# Editing a minibinder against a 14-3-3 protein

The target is a eukaryotic 14-3-3 domain-containing protein.

Target sequence: MDTEKERDRHVYIARIAEQAERYDEMVEAMKSIAKLDVELSLEERNLLSVGYKNVIGSRRVAWRILSSIENREEGKGHEQNVKKIKDYMKKVEDELAVICNDILATIDHHLLPSTKSGESAVFYHKMKGDYFRYLAEFKISGDHKEVKDQSLKAYEAATAIAASDLAPTHPIRLGLALNFSVFYYEILNSPERACHMAKQAFDEAISELDNIDEESYKDSTLILQLIKDNLTLWTSNISEEGGAGEPQGR

Starting binder: MSAREEVEELYREYKRLERKARRQRKASPEFKEEIRDFLSRLKRILPEPYRRSVEQLREFDLEHPDGFRRHDDIFDNYFDLLFREVNR

Predicted complex (target, then binder):
């Protein structure tokens, strides 16, 4: 009884927190709902996702900018600047880890245990894959291998459920295939597997494209075009690496 | 302007437009032009295969207060790609 009123209050807070660009509070409101151990509605699921994307997104961009600056200073031989940049990057990396571990724990302890639909299960397993992938972007050595393996495991779980429960044209299934193929390409350095996955998802969706409604059509075709664009680019890069083309730096 | 600086500037413009869309109930002609310019810049900076994806994004879809939010996965993929390319 009080749970429904508490839930409504948190949804309202998350909505106005988004408008006010107070994403930490947006996330806290949605975590409070998750801790009620109820299956989130589509709106609530989207608010949770948007909140965490905004919280982590600025740090991911900051990390990439700092990494670029570090590389330039290292190339110029500015060793003391490189040390300063690495120290600052460590601060950003610690923040990234806190955010990723927070959502991963929330998914494991509250969101997945409360999930009853295949669609929500795919969404949360994909989200686990994504946030472990974000950890893999900066983690090194043994930590990198661990988060990489966890990302793979999560994406595989999402893929199995999506194949059972979602149409090939469903935006969540396509978004999963997009992100999972990017994981193969960028994190696992497996361009052939990335292309195979992208092509399979694209071909399956195209064969059923006439069956989607107008509401989903736009979302699905935009994601499909991205999958095809990645495939086209990656296929070109494989030819260059395997033959006469220019090597891709690693 | 370096390629990295172009990506950073375009990302800031993306975030600015996202904020502006959320704060407007009805898009002004000026805001619609800003969206068109942003999409044109994004199309120019992305590798050739991705230009069709950008062409499917319409100012009409992005002028809505929730328009950028409803397409956030697409923009995340564009900027993840762009930042990876300039950090190579």
């Amino acid at each position: 009884m009080d749970t429904e009123k508490e839930r409504d209050r948190h949804v309202y807070i998350a909505r106005i927190a988004e408008q006010a660009e107070r994403y930490d509070e947006m996330v806290e409101a949605m975590k409070s709902i998750a801790k009620l151990d109820v299956e989130l509605s589509l709106e609530e699921r989207n608010l949770l996702s948007v909140g965490y994307k905004n919280v982590i997104g600025s740090r991911r961009v900051a990390w990439r900018i700092l990494s670029s600056i570090e590389n330039r200073e290292e190339g110029k031989g500015h060793e003391q600047n490189v040390k300063k940049i690495k120290d600052y990057m460590k601060k950003v990396e610690d923040e990234l880890a806190v955010i990723c571990n927070d959502i991963l724990a929330t998914i494991d302890h509250h969101l997945l245990p409360s999930t009853k639909s295949g669609e929500s299960a795919v969404f949360y397993h994909k989200m686990k894959g994504d946030y472990f992938r974000y950890l893999a972007e900066f983690k090194i050595s043994g930590d990198h291998k661990e988060v990489k393996d966890q990302s793979l495991k999560a994406y595989e779980a999402a893929t199995a459920i999506a194949a059972s429960d979602l149409a090939p044209t469903h935006p969540i299934r396509l978004g999963l295939a997009l992100n999972f193929s990017v994981f193969y390409y960028e994190i696992l350095n497996s361009p052939e597997r990335a292309c195979h996955m992208a092509k399979q998802a694209f071909d399956e969706a195209i064969s059923e494209l006439d069956n989607i409604d107008e509401e989903s059509y736009k979302d699905s075709t935009l994601i499909l075009q991205l999958i095809k664009d990645n495939l086209t680019l990656w296929t070109s890069n494989i030819s260059e690496e395997g033959g006469a083309g220019e090597p891709q730096g690693r | 302007m370096s390629a990295r600086e172009e990506v950073e500037e375009l990302y800031r413009e993306y975030k600015r437009l996202e904020r502006k869309a959320r704060r407007q109930r009805k898009a002004s002609p000026e805001f619609k032009e800003e969206i068109r310019d942003f999409l044109s810049r994004l199309k120019r900076i992305l590798p050739e295969p991705y230009r069709r994806s950008v062409e499917q994004l319409r100012e009409f879809d992005l002028e809505h207060p929730d328009g950028f939010r409803r397409h956030d996965d697409i923009f995340d993929n564009y900027f993840d790609l762009l930042f990876r390319e300039v950090n190579r």

All structures and binding outcomes described here are computed, and none has been measured.

## Helix 4 and the target's nonpolar patches

On binder helix 4, Asn77 rests against target Leu226, and Phe83 against target Val61, Arg64 and Ile65. What does p.Asn77His/p.Phe83Trp do?

Predicted binding is improved, and this variant becomes the reference on which further edits are made. His77 keeps the old contact, reaches target Leu178 and hydrogen-bonds to target Asn230, while Trp83 covers the same residues as before. Larger rings may fill both sites better, but their contributions cannot be separated.

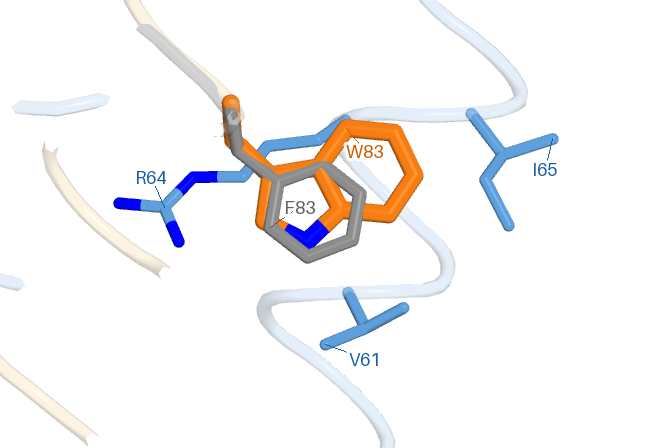
Binder edit p.Phe83Trp, with the old side chain gray and the new orange, beside target Val61, Arg64 and Ile65 in blue. Dashes in these pictures mark polar contacts in a single prediction; the text goes by what most predictions agree on, which may be fewer bonds.

## Polar contacts of helices 1 and 4

Binder Lys15 hydrogen-bonds to target Asn54, Arg69 pairs with target Glu18 and touches Val50, and His71 grazes target Leu222. How does p.Lys15Phe/p.Arg69Leu/p.His71Asn fare?

Predicted affinity falls sharply. The binder shifts, Phe15 and Leu69 find no steady partners, and Asn71 remains marginal. Nonpolar side chains cannot replace a hydrogen bond or salt bridge, which probably contributes.

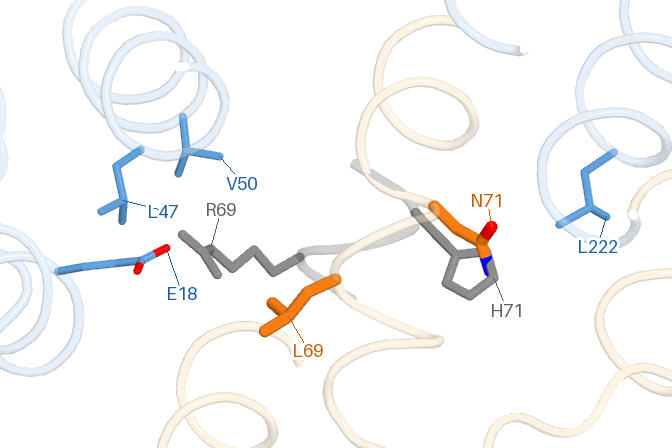
Edits p.Arg69Leu/p.His71Asn with target Glu18, Val50 and Leu222.

## Helix 3 and the contacts around it

Binder Pro49 lies against target Asp229, Thr232 and Leu233, while Asp72 forms a salt bridge with target Lys53. What follows from p.Pro49Glu/p.Asp72His?

The variant comes out far behind in the prediction and cannot be placed reliably. A lost charge pair or a new acid near target Asp229 might contribute.

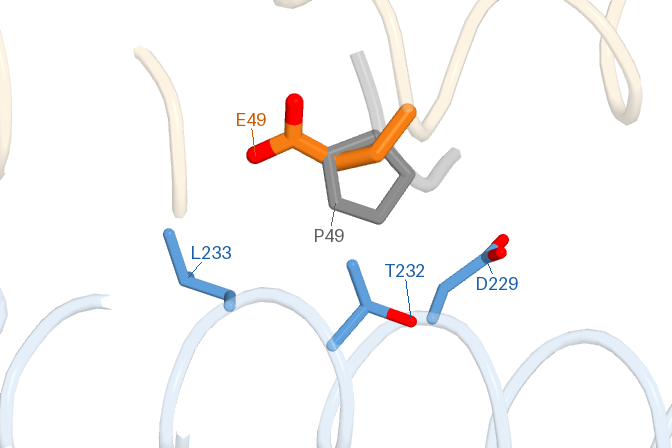
Edit p.Pro49Glu with target Asp229, Thr232 and Leu233.

Binder Gln56 touches and hydrogen-bonds to target Gln225. What if it changes along with the proline, in p.Pro49Glu/p.Gln56Arg?

Predicted binding is greatly reduced. No dependable arrangement emerges, so contacts cannot explain the result.

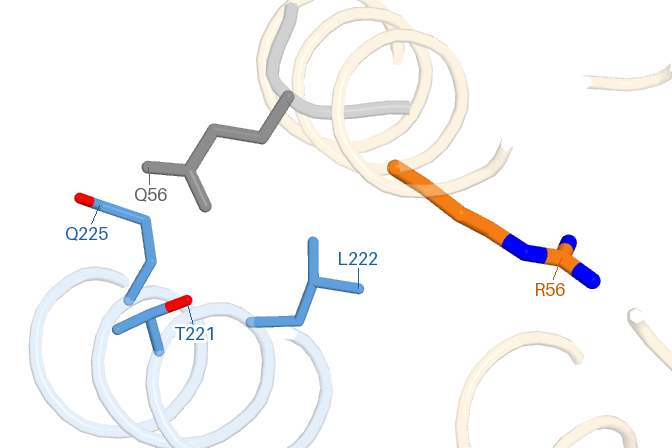
Edit p.Gln56Arg, overlaid on the reference pose, with target Thr221, Leu222 and Gln225.

Binder Tyr50 contacts target Asp229 and Leu233, His77 contacts target Leu178 and Leu226, and both hydrogen-bond to target Asn230. What comes of p.Tyr50His/p.His77Asp?

The modelled interface deteriorates badly. His50 keeps the hydrogen bond but loses target Leu233, and Asp77 hardly reaches its two leucines. A smaller ring and a short acid probably cover this nonpolar surface poorly.

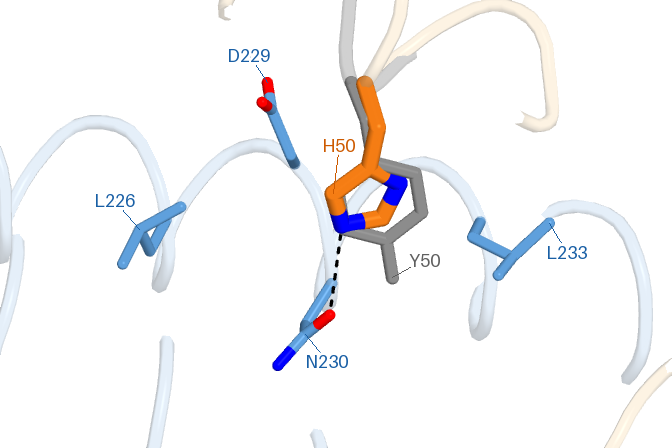
Edit p.Tyr50His with target Asp229, Asn230 and Leu233.

Binder Glu8 leans on target Ile65, while Ser53 touches target Gln225 and hydrogen-bonds to Asp229. How does p.Glu8Leu/p.Ser53Thr compare with the reference?

It finishes far behind in the prediction, with its placement uncertain. Threonine's branched side chain could crowd a close helical contact, though the leucine may equally be responsible.

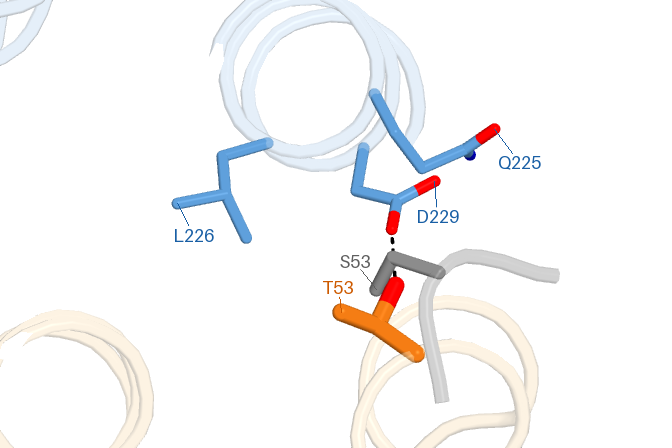
Edit p.Ser53Thr with target Gln225, Leu226 and Asp229.

Binder Tyr50 and His77 share target Asn230, whereas the terminal Arg88 has no steady partner. What is the effect of p.Tyr50Leu/p.His77Gln/p.Arg88Gln?

Predicted affinity falls steeply, and the binder shifts. Gln77 still bonds to target Asn230 but loses Leu178; Leu50 touches target Asp229 and Leu233 without a hydrogen bond; Gln88 stays free. This patch seems to prefer side chains that combine a ring with a polar group.

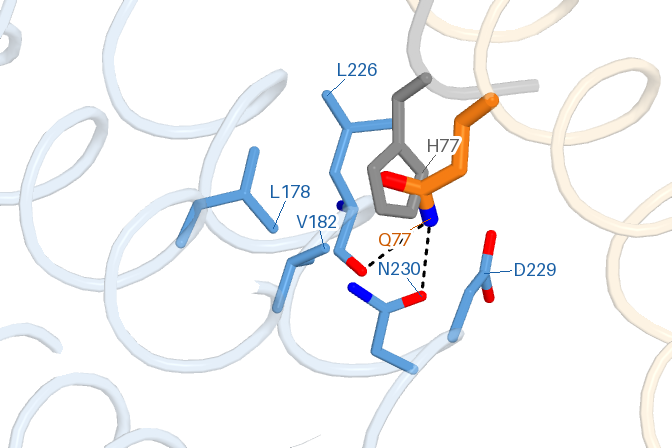
Edit p.His77Gln with target Leu178, Leu226 and Asn230.

With binder Pro49 beside target Leu233 and Arg69 paired with target Glu18, what happens in p.Pro49Tyr/p.Arg69Tyr?

Predicted binding is much reduced, and no trustworthy pose results. Added bulk at position 49 and lost charge at 69 are both plausible causes.

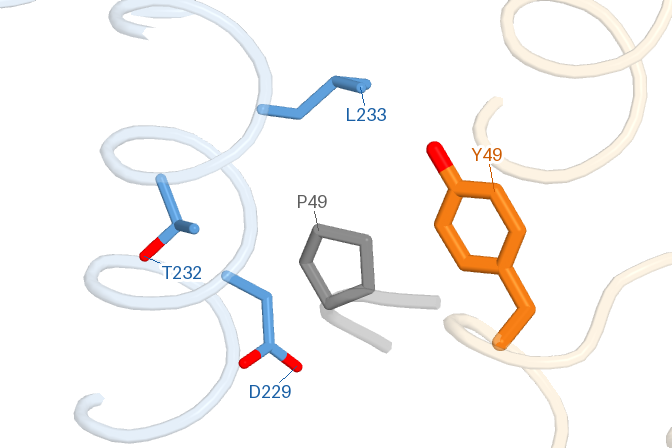
Edit p.Pro49Tyr, overlaid on the reference pose, with target Asp229, Thr232 and Leu233.

## Helix 1 and the salt bridges

Binder Tyr11 covers target Val61, and Asp80 pairs with target Arg60 and Arg64. Where does p.Tyr11Ile/p.Asp80Ala land?

It lands far behind in the prediction, without a reliable binding geometry. Alanine cannot balance two arginines, which may matter, but the aromatic ring disappears at the same time.

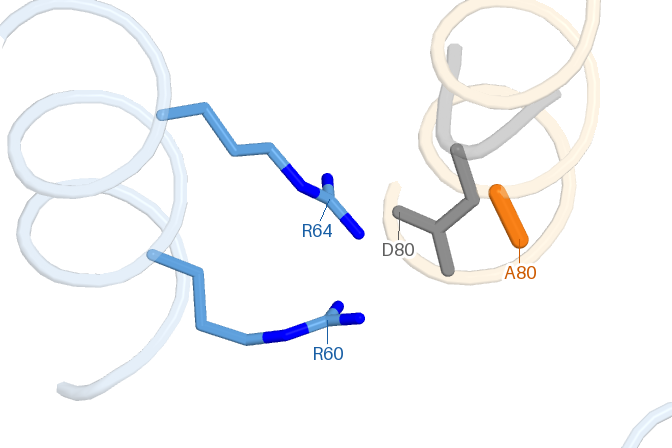
Edit p.Asp80Ala, overlaid on the reference pose, with target Arg60 and Arg64.

Binder Arg22 pairs with target Glu21 and hydrogen-bonds to Tyr23, Pro49 sits by target Leu233, and Leu57 skims target Leu222. What does p.Arg22Met/p.Pro49His/p.Leu57Phe bring?

Predicted affinity falls a long way, and the binder's position is unresolved. Methionine cannot reproduce arginine's polar bonds, although any of the three edits could be at fault.

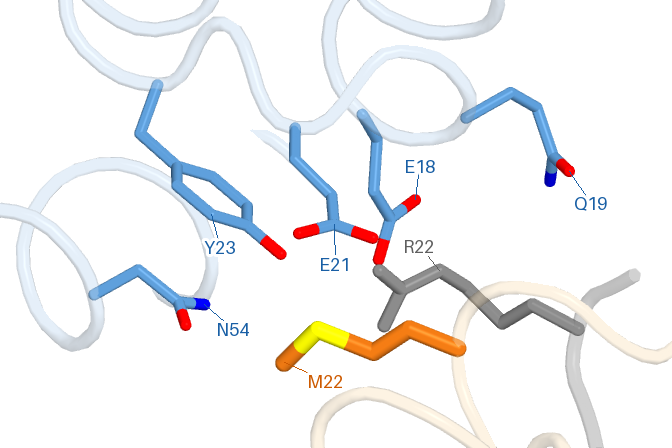
Edit p.Arg22Met, overlaid on the reference pose, with target Glu21 and Tyr23.

Binder Lys15 bonds to target Asn54, Arg19 lies along target Glu21, and Asp61 pairs with target Lys218. How does p.Lys15Ser/p.Arg19His/p.Asp61Trp perform?

Predicted binding is reduced. Ser15 loses contact, His19 touches target Glu21 and bonds to the backbone of target Gln19, and Trp61 reaches target Leu222. These gains apparently fail to offset the losses, which include binder Arg69's salt bridge and binder Ile74's contact with target Leu226.

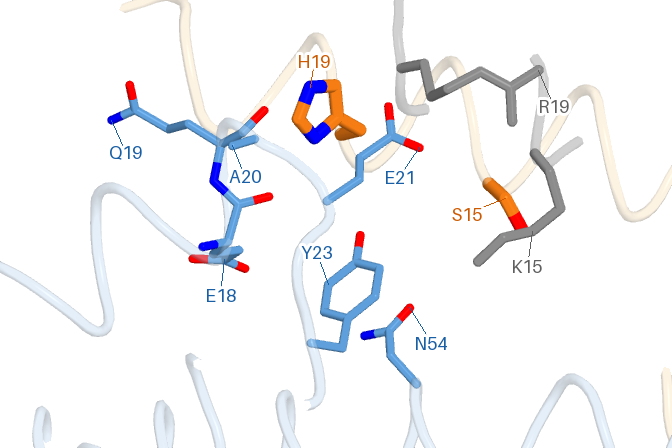
Edits p.Lys15Ser/p.Arg19His with target Gln19, Glu21 and Asn54.

## Helices 3 and 4 around target Lys53 and Leu226

Binder Asp73 forms a salt bridge with target Lys53, Pro49 meets target Asp229, Thr232 and Leu233, and Gln56 bonds to target Gln225. What results from p.Pro49Glu/p.Gln56Arg/p.Asp73Phe?

Predicted binding is severely reduced, with no credible pose. The first two edits already fare this way together, so little can be inferred about Phe73.

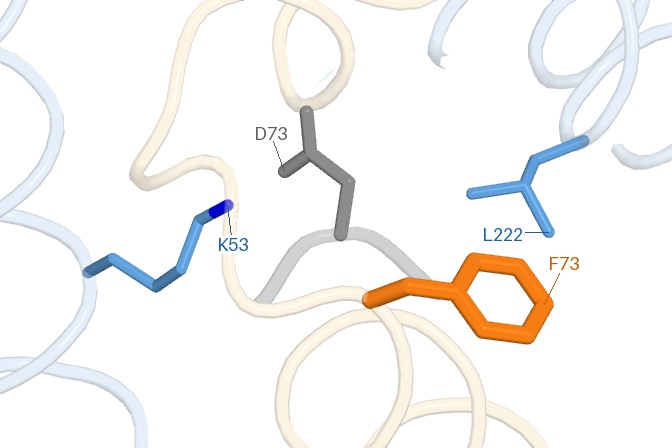
Edit p.Asp73Phe, overlaid on the reference pose, with target Lys53 and Leu222.

What about p.Asp73Ala/p.His77Asn, which changes that partner of target Lys53 and the histidine touching target Leu178, Leu226 and Asn230?

The modelled interface deteriorates. Ala73 only brushes target Leu226, and Asn77 retains just that leucine. The missing salt bridge and the shorter reach at position 77 may both count.

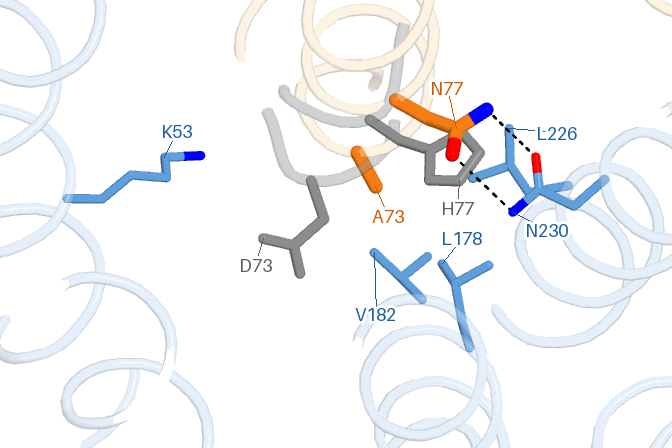
Edits p.Asp73Ala/p.His77Asn with target Lys53, Leu178, Leu226 and Asn230.

Binder Asp61 pairs with target Lys218, Pro49 meets target Asp229, Thr232 and Leu233, and Gln56 bonds to target Gln225. How does p.Pro49Glu/p.Gln56Arg/p.Asp61Val turn out?

Predicted affinity rises, making this the new reference, with His77 and Trp83 retained. Glu49 touches target Thr232 and Leu233, Arg56 keeps the bond to target Gln225, and Val61 has no steady partner. Binder Tyr50 gains target Leu226, and binder Phe60 gains target Lys218.

Only p.Asp61Val separates this variant from p.Pro49Glu/p.Gln56Arg, so it makes the difference in this background. Valine's own contacts do not explain why; perhaps it lets helix 3 settle differently.

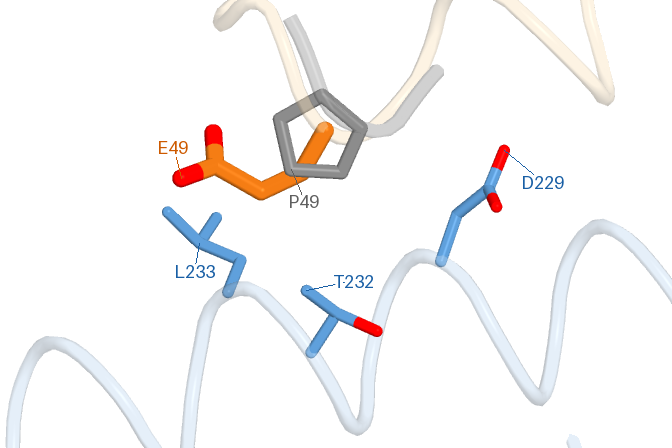
Edit p.Pro49Glu beside target Asp229, Thr232 and Leu233.

## Along helix 4

Binder His71 now bonds to target Asp219 and touches Leu222, while His77 bonds to target Asn230 and touches Leu226. What does p.His71Lys/p.His77Trp do?

The variant trails far behind in the prediction and has no well-defined placement. Tryptophan may be too large here, or lysine may replace the other ring poorly.

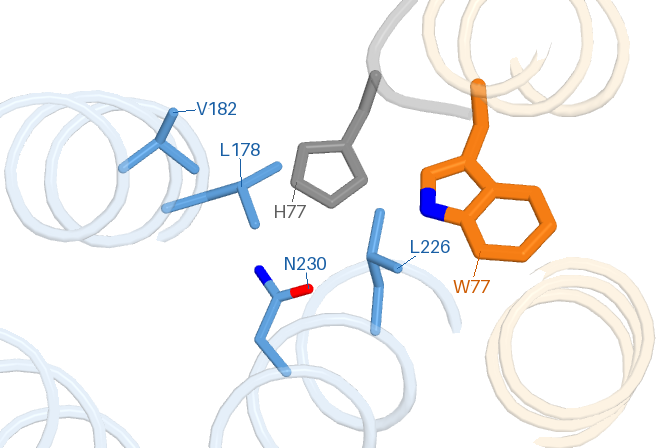
Edit p.His77Trp, overlaid on the reference pose, with target Leu178, Leu226 and Asn230.

Binder Asp76 grazes target Lys53, and Asp80 bridges target Arg60 and Arg64 near the like-charged Glu137. What follows from p.Asp76Gln/p.Asp80Gln?

Predicted affinity falls sharply. Gln76 has no steady partner, and Gln80 scarcely reaches target Arg60 and Arg133. This basic patch probably favors a negative charge over a neutral amide.

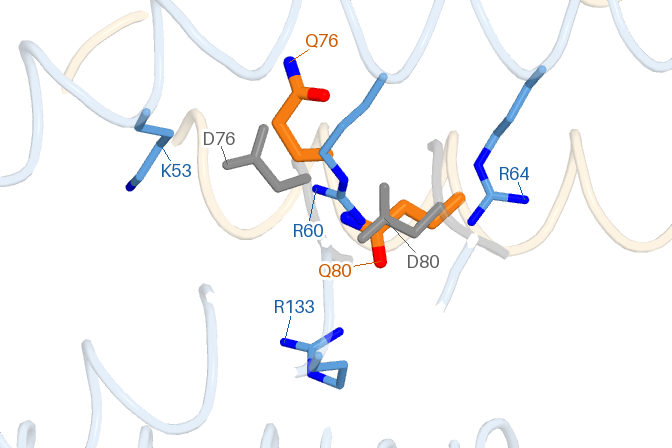
Edits p.Asp76Gln/p.Asp80Gln with target Lys53, Arg60, Arg64 and Arg133.

Binder Leu10 has no steady target contact, Asp73 pairs with target Lys53, and Trp83 covers target Arg64 and Ile65. How does p.Leu10Phe/p.Asp73Ala/p.Trp83His fare?

Predicted binding is reduced. Phe10 stays out of contact, Ala73 hardly meets the lysine, and His83 touches target Val61 and Arg64 but loses Ile65. The lost charge and smaller ring are likely contributors.

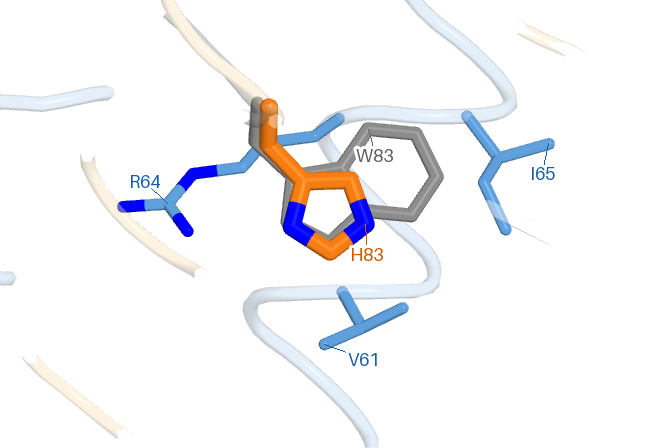
Edit p.Trp83His with target Val61, Arg64 and Ile65.

Binder Leu57 rests on target Leu222, while binder Arg69 and Asp72 pair with target Glu18 and Lys53, respectively. What is the effect of p.Leu57Gly/p.Arg69Lys/p.Asp72Asn?

The modelled interface deteriorates greatly. All three new residues only skim those partners, and binder His71 loses target Asp219. Lysine keeps the charge but not the salt bridge, suggesting that reach matters, and glycine may also loosen helix 3.

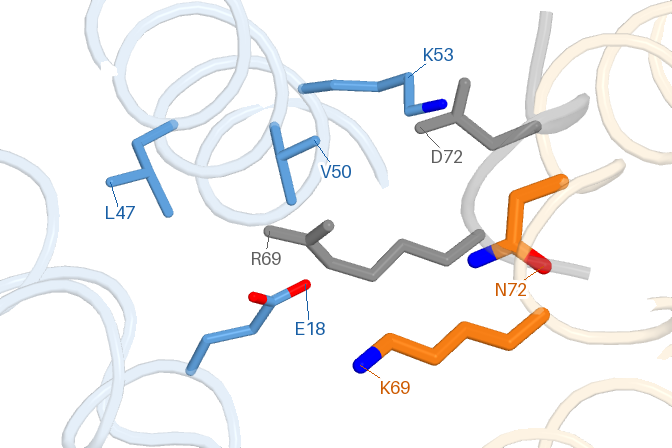
Edits p.Arg69Lys/p.Asp72Asn with target Glu18, Val50 and Lys53.

## The whole interface

The best design carries p.Pro49Glu/p.Gln56Arg/p.Asp61Val/p.Asn77His/p.Phe83Trp and comes out far ahead of the start in the prediction, with a confidently modelled interface.

Final binder: MSAREEVEELYREYKRLERKARRQRKASPEFKEEIRDFLSRLKRILPEEYRRSVERLREFVLEHPDGFRRHDDIFDHYFDLLWREVNR

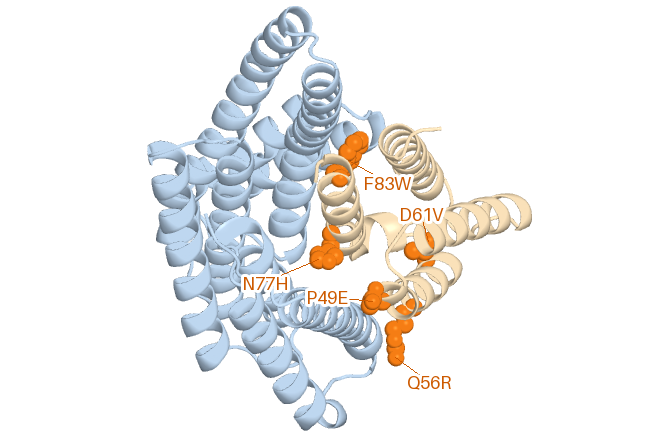
The final complex, with the target pale blue, the binder pale orange and side chains that differ from the start as orange spheres.

The predictions favor a binder whose helices 3 and 4 cover target Leu222, Leu226 and Leu233, using nonpolar side chains such as Leu57 and Ile74 and rings that also hydrogen-bond: Tyr50, His71 and His77. They favor a small polar Ser53 beside target Asp229 and a large aromatic at binder position 83 against target Arg64 and Ile65. Matching charges complete the interface, with binder Asp72 and Asp73 facing target Lys53, binder Asp80 facing target Arg60 and Arg64, and binder Arg69 facing target Glu18.

Because the edits come in groups, these individual preferences are inferences. The predictions argue against neutralizing those charges, shrinking Tyr50 or replacing His77, and they favor binder Glu49 and Arg56 only in the company of Val61.